Q: A tryptophan sits in one strand of this site, on a DP-EP family protein from Alteromonadaceae. The binder is an antibody Fv, with heavy (HC) and light (LC) chains each numbered sequentially.

Target: MTTTPPNYNYDVTVDANGAFTITPIDGAPDSPITVSVPNTTITYTLTDNTASNMVFVSPEISDDPNGDLTWQVTNNGKSIVITDSDASKEDHICVKLVAAFVSPDPQIKNDPL

Starting design: VH: QVQLQQSDAELVKPGASVKISCKASGYTFTNLLTHWVKQKPEQGLEWIGYIFSDDDDNKYNEKFKGKATLTADKSSSTAYMQLNSLTSEDSAVYFCKMIILLYWGQGTTLTVSS VL: DIVMTQSQKFMSTSLGNRVSVTCKASQNILENVAWFQQKPGQSPKTLIYSTTLRNSGVPDRFTGSGSGTDFTLTINNVQSEDLAEYFCQQELRSPRTFGGGTKLEIK

Predicted starting complex, target first:
């Protein structure tokens, strides 16, 4: 019998100024996230309150000297999955999410000339 | 339309320092992630590092530690790269890339001439 | 550092053909490749990020594929404006290294 690693889900809203709001879903832990089960996944998904042309891109991952953390952008850019391959001891997950516009939305302009 | 505008080309002597700017025109973001890239003629691209404008969080390619210093001013949506102790090996075109736009600046040509 | 290798520095093709630009990573980078187009005297332009996702305004004849260590930018129905140099970049780990580039020309 195999034991399925946890999968924590978070909703992410990025406002017109690029500020993030991250909301745990279905009992996912508050930040900072600490994991102790190998192959735990952490999924961030952009909400409908985020501009439709915004996507996740390469995040910044700090404090991972053994390279245990990997990431993959999924859901046509709307989700990013972080995987911790070796969390046999408690690992502290330090990820700075990064999002980008694939085409600037004209309605987001706030600085004329 | 949003564009990245870099400062003008520089001609400097060995040993000098230069500060290159990169400004997002037409839009102001509260937190910008800016990457910097070096390109020598007929050579590839080298990643220098990045900086976040909100908290000045940064990371450098080890090759450029001590050579490059990255700063940012979030109120003006401007990122800066200072290059120190210039030699002829620093002659190149330097690009900024502001990640929120997936856009590259037009490049700043630096010529270090003895 | 993760080495990104573009084994062909030059490629020639004819208008309307399909061409594939390849890029090989020295270690597994999952699906973390970006592709850039650079025309002479110009800055690079982002074509593809996250291996398969097209940047806005990029024609759908540009497609990205691959996983692990082997990645491909495919240009279908090559147009005259596609004459450029193409670079791959890995985006998994710092330093975010680039391939050496592939120059595409039409004969």

How do they meet?

A: Every structure and outcome here is computed, with no measurement behind it. The LC covers that tryptophan, target W71, and the nearby V55 and V57. The HC reaches target E60, K96, V98, F101 and the loop around N17. Each step alters the template, meaning the best design so far.

Q: What happens with HC I100V and LC N32D?

A: Predicted affinity decreases. In the template, HC I100 lies against target F101 and pairs with its backbone, while LC N32 hydrogen-bonds to the backbone of target W71. Valine offers less surface, and aspartate lacks an amide donor. Either could matter, but the variant has no reliable placement to inspect.

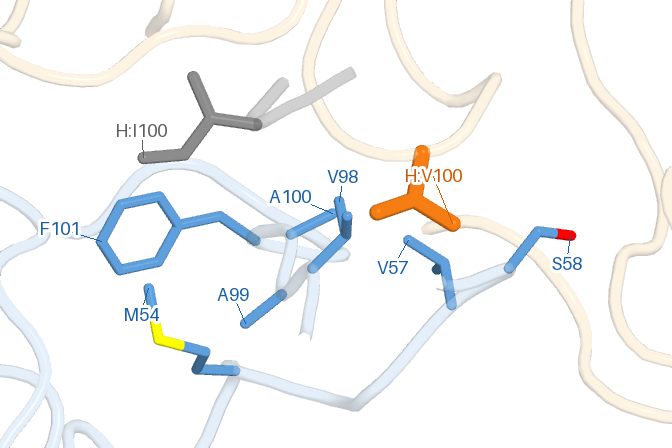
HC I100V, overlaid on the earlier pose near target V98, A100 and F101, with the old side chain gray, the new one orange and target residues blue. Each close-up shows one of several predicted models, with close polar atoms joined by dashes; the discussion ignores those that don't recur across predictions.

Q: And LC L53Y?

A: It decreases predicted affinity. This CDR-L2 leucine rests against N76 in a target loop. The larger, stiffer tyrosine may fit poorly there, though its modelled position is too uncertain to confirm that.

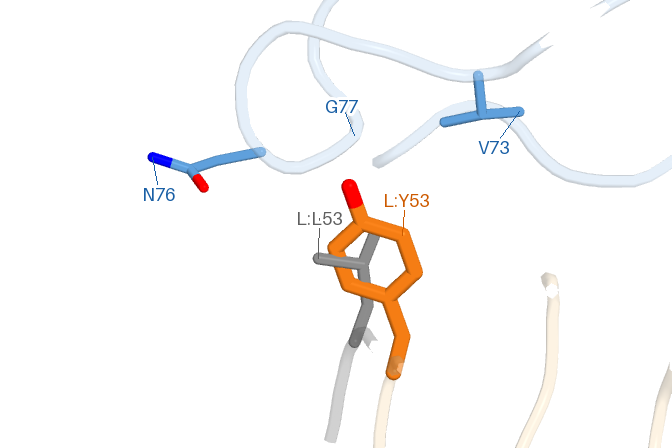
LC L53Y beside target V73, N76 and G77.

Q: What about HC D55E with HC L102R?

A: Predicted affinity goes down. HC D55 forms a salt bridge with target K96, and HC L102 contacts target A100. Glutamate keeps the charge at a longer reach, while arginine brings charge to a nonpolar contact. No dependable complex emerges, and neither change can be singled out.

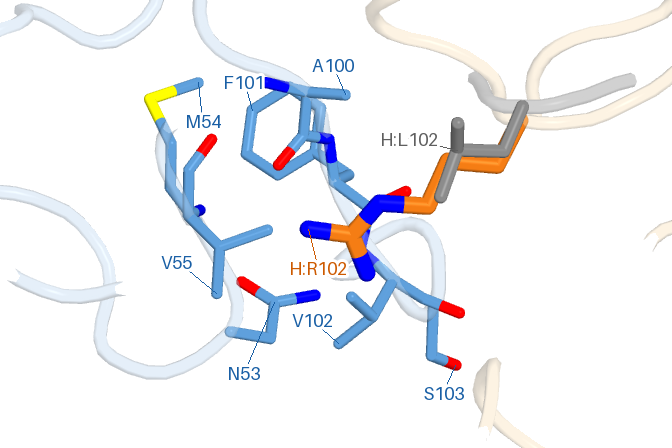
HC L102R, overlaid on the earlier pose near target V55, A100 and V102.

Q: How does LC R93H fare?

A: The result is a decrease in predicted affinity. This CDR-L3 arginine hydrogen-bonds to the backbone of target G67 and L69. Histidine is shorter and mostly neutral, so it probably cannot replace those bonds, although the variant's placement is unresolved.

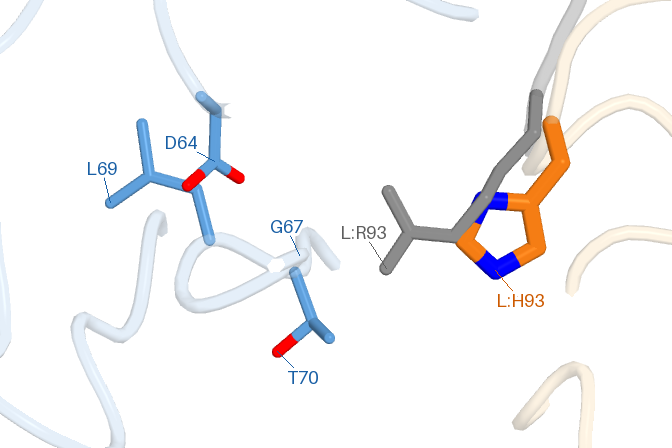
LC R93H near target D64, G67 and L69.

Q: What does LC Y49F do?

A: Predicted affinity increases greatly, and this variant becomes the template. The framework ring sits against target V55, V57 and V102 both before and after. Shedding the hydroxyl plausibly suits that greasy patch, since burying an unpaired polar group is costly. LC N32 also gains a hydrogen bond to target W71, but the contacts alone hardly explain so large an effect.

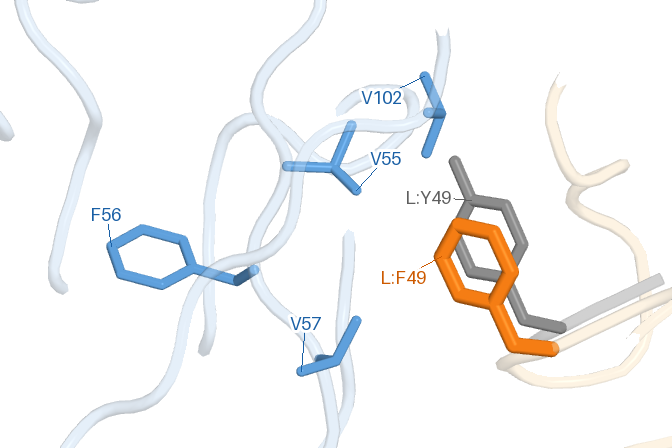
LC Y49F among target V55, V57 and V102.

Q: With LC F49 in place, what about HC F52D and HC D55Q?

A: Together they decrease predicted affinity. HC F52 lies against target E60 and K96. Its replacement forms a salt bridge with K96, but HC Q55 gives up the existing one and only grazes the lysine. HC Y27, T30 and L33 lose contacts too. Moving the charge apparently fails to make up for what is lost.

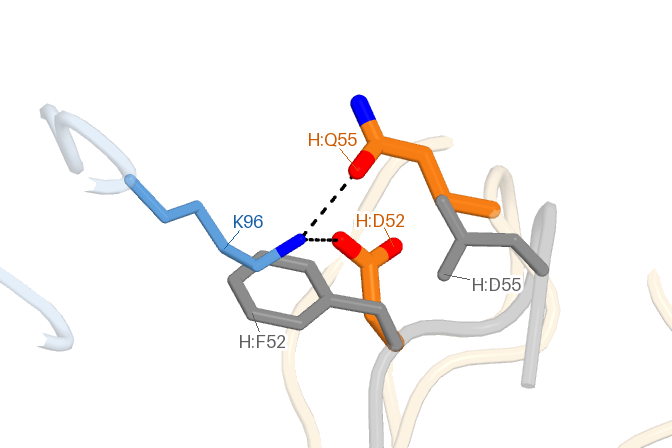
HC F52D and D55Q at target K96, with the old binder overlaid on the new pose.

Q: And HC I99V with LC L30W?

A: Predicted affinity is about the same, so the template stays. The smaller valine still reaches target V98. LC L30 only brushes target T70 and W71, whereas tryptophan settles against T70. Both changes may be tolerated, or their effects may cancel.

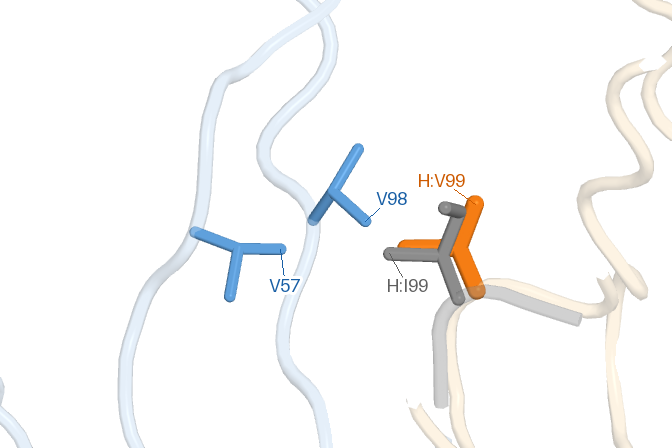
HC I99V next to target V57 and V98.

Q: Does HC L33I make a difference?

A: Yes, predicted affinity decreases. This CDR-H1 leucine spans target E60 and V98, while isoleucine keeps only V98. The hydrogen bond from HC H35 to E60 also disappears. The two side chains are isomers, so the position of the branch seems to matter.

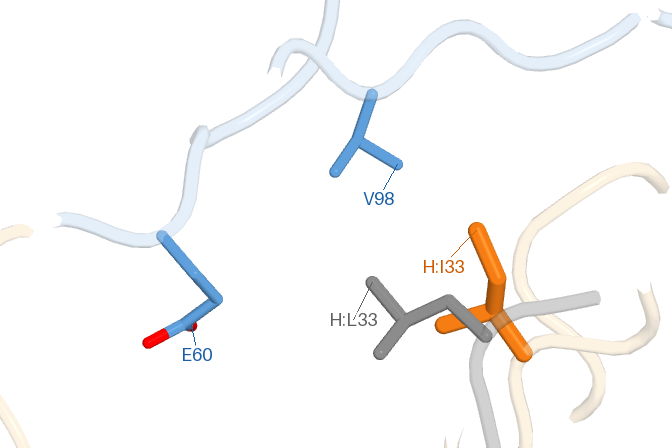
HC L33I beside target E60 and V98.

Q: What follows from HC Y27D and HC Y50F?

A: A decrease in predicted affinity. HC Y27 hydrogen-bonds to the backbone of target A16, but the short aspartate makes no lasting contact. HC F50 stays against target E60, as the tyrosine does. However, HC L33 and H35 lose their hold on E60, and LC N32 trades a hydrogen bond for packing at target W71. Either change could contribute.

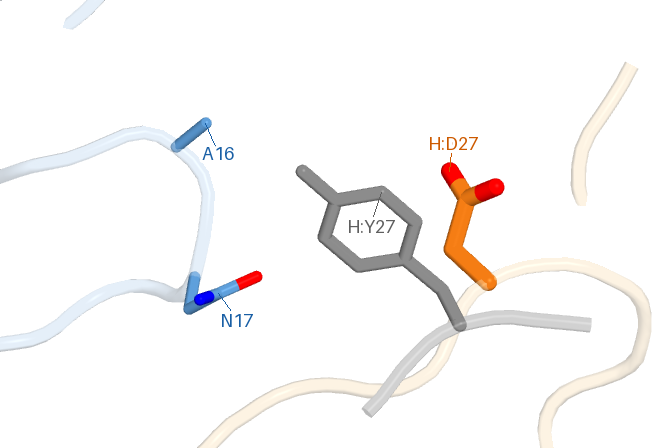
HC Y27D near target A16 and N17.

Q: How about LC S56N?

A: It leaves predicted affinity essentially unchanged and is not kept. Like serine, asparagine hydrogen-bonds to the backbone of target V102 and touches V102 and S103. Contact with target P104 drops away, apparently at little cost.

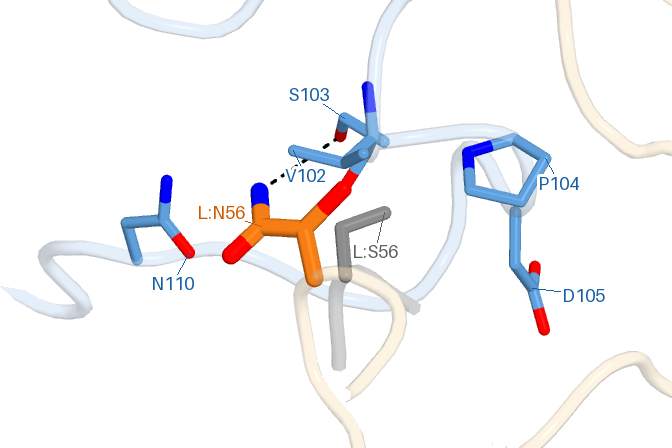
LC S56N alongside target V102, S103 and P104.

Q: And LC N32L?

A: Predicted affinity decreases sharply. The template's asparagine hydrogen-bonds to target W71, including its backbone. Leucine is similar in size but has no polar side-chain groups, and the variant finds no trustworthy pose. The earlier aspartate variant also fits a need for an amide here, though it carries a second change.

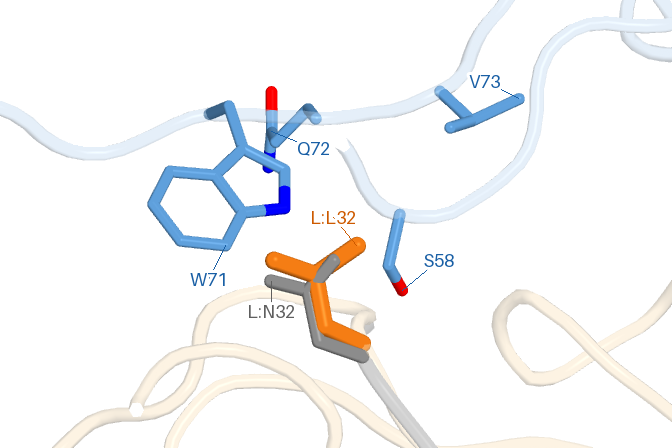
LC N32L near target S58, W71 and Q72.

Q: What happens with HC L33F and HC Y103F?

A: The pair decreases predicted affinity. HC F33 retains target E60 and V98 and adds K96, while HC position 103 moves from target P106 to I108. HC N31 gains a bond to the target G18 backbone, but HC F52 leaves E60 and HC T30 leaves target A19. The bulkier residue at 33 may displace its neighbours, though this step cannot isolate that.

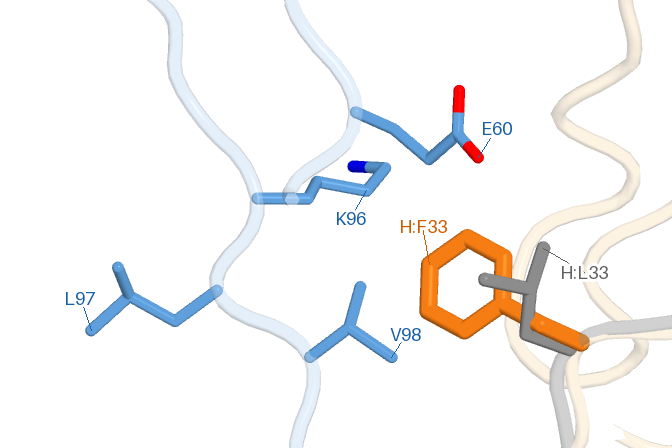
HC L33F among target E60, K96 and V98.

Q: What about LC E31Q?

A: There is no real shift in predicted affinity, and the template stands. Glutamate and glutamine both hydrogen-bond to target Q72. That partner is neutral, so the negative charge seems dispensable.

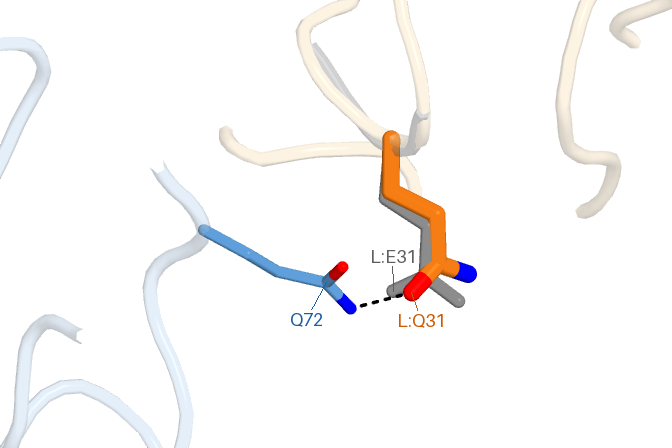
LC E31Q facing target Q72.

Q: How do HC Y50E and HC L102K fare?

A: Predicted affinity decreases by a wide margin. A ring against target E60 becomes a negative charge beside it, and HC D57 also ends up near E60, suggesting repulsion. HC K102 loses the leucine's contact with target A100 and finds no stable substitute. HC F29 gains contacts, while HC Y27, T30 and L33 lose some. Both new charges look poorly matched, but their separate costs are unknown.

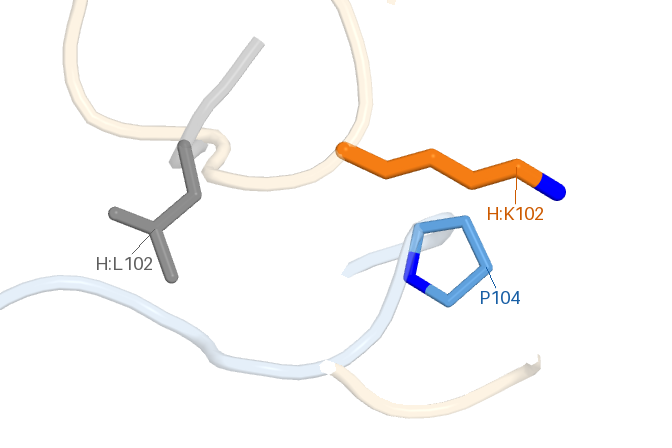
HC L102K and target P104, with the old binder overlaid on the new pose.

Q: And HC L33E with LC S56Q?

A: Here predicted affinity decreases. HC E33 still touches target V98 but puts like charge near E60. LC Q56 keeps the serine's packing without its bond to the target V102 backbone. The binder shifts, so that HC Y50 and K59 engage E60 while HC H35 lets go, and HC Y27 loses its bond to target A16. Repulsion and lost hydrogen bonds may both count.

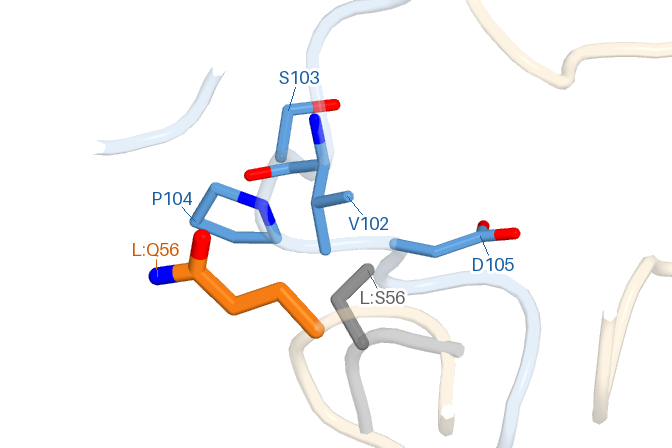
LC S56Q alongside target V102, S103 and P104.

Q: What do HC T28N and HC D55W do?

A: They decrease predicted affinity. Position 28 only skims target N17 with either side chain. HC W55 leans on target K96 but cannot form the salt bridge, and HC L33 and H35 lose contact with target E60. Position 55 is the likelier cause. Its glutamate, glutamine and tryptophan variants all fare worse, hinting that both length and charge matter, but none appears alone.

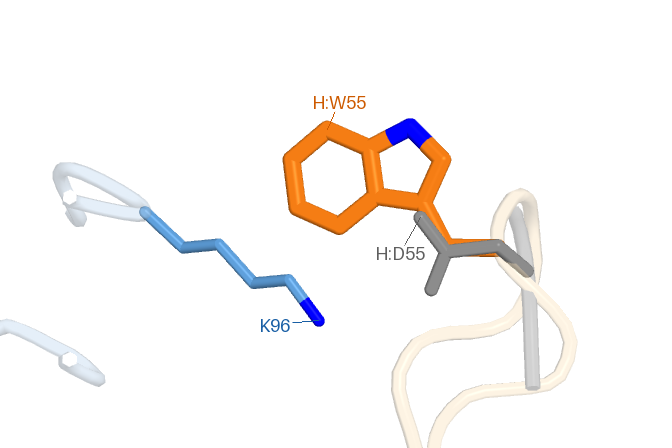
HC D55W beside target K96.

Q: What about HC F52T and LC L30N?

A: A large decrease in predicted affinity follows, with no credible docked arrangement. Threonine removes the ring that lies along target E60 and K96, whereas LC L30 has little contact to lose at target T70 and W71. That points toward HC position 52, in line with its aspartate variant, without proving it.

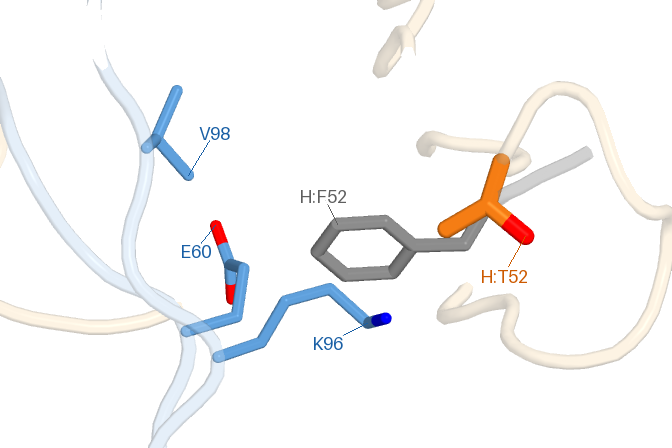
HC F52T near target E60, K96 and V98.

Q: And HC D56G with LC L92M?

A: Predicted affinity increases, and both changes enter the template. LC L92 contacts target W71, and the longer, more flexible methionine reaches T70 as well. HC position 56 has no persistent target contact either way, though glycine could relax CDR-H2 or ease its cluster of negative charges. The gain cannot be assigned to either change alone.

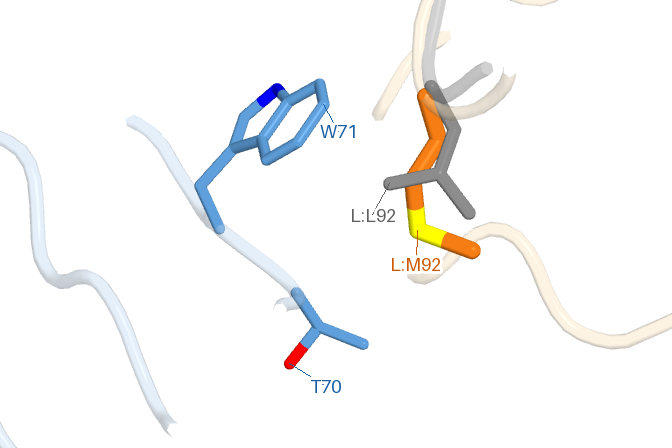
LC L92M against target T70 and W71.

Q: Which design is best overall?

A: The one carrying LC Y49F, HC D56G and LC L92M. Its predicted affinity is far above that of the start, with moderate confidence in the modelled interface.

Final design: VH: QVQLQQSDAELVKPGASVKISCKASGYTFTNLLTHWVKQKPEQGLEWIGYIFSDDGDNKYNEKFKGKATLTADKSSSTAYMQLNSLTSEDSAVYFCKMIILLYWGQGTTLTVSS VL: DIVMTQSQKFMSTSLGNRVSVTCKASQNILENVAWFQQKPGQSPKTLIFSTTLRNSGVPDRFTGSGSGTDFTLTINNVQSEDLAEYFCQQEMRSPRTFGGGTKLEIK

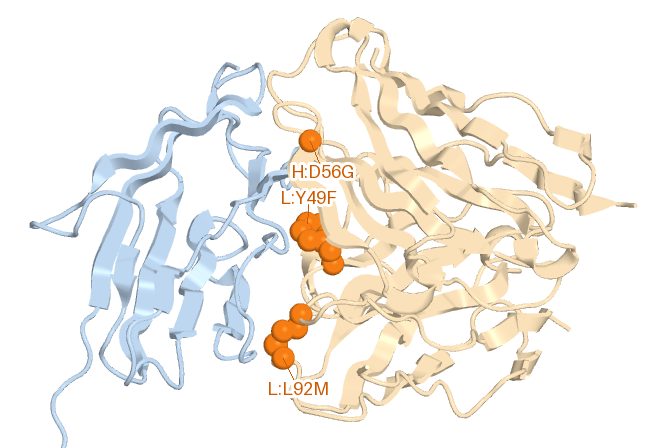
The whole final complex, with the target pale blue, the binder pale orange and side chains that differ from the start as orange spheres.

Q: What does this target want from a binder?

A: The predictions favor a nonpolar ring, LC F49, on target V55, V57 and V102. Around target W71 they favor the amide of LC N32, with LC R93 reaching the G67 and L69 backbone, and LC M92 as part of a beneficial pair. At target N76, LC L53 does better than tyrosine.

On the HC side, they favor L33 spanning target E60 and V98, with H35 bonding to E60. Less directly, they support rings at HC 50 and 52, a short acid at HC 55 for target K96, HC Y27 at the target A16 backbone, and nonpolar HC I100 and L102 against target F101 and A100. LC 31 and 56 each accept a neutral amide that preserves their hydrogen bond.

The predictions argue against removing the polar groups of LC N32, shortening LC R93 or reshaping HC L33. Paired changes also warn against acids beside target E60 and positive charge at HC 102.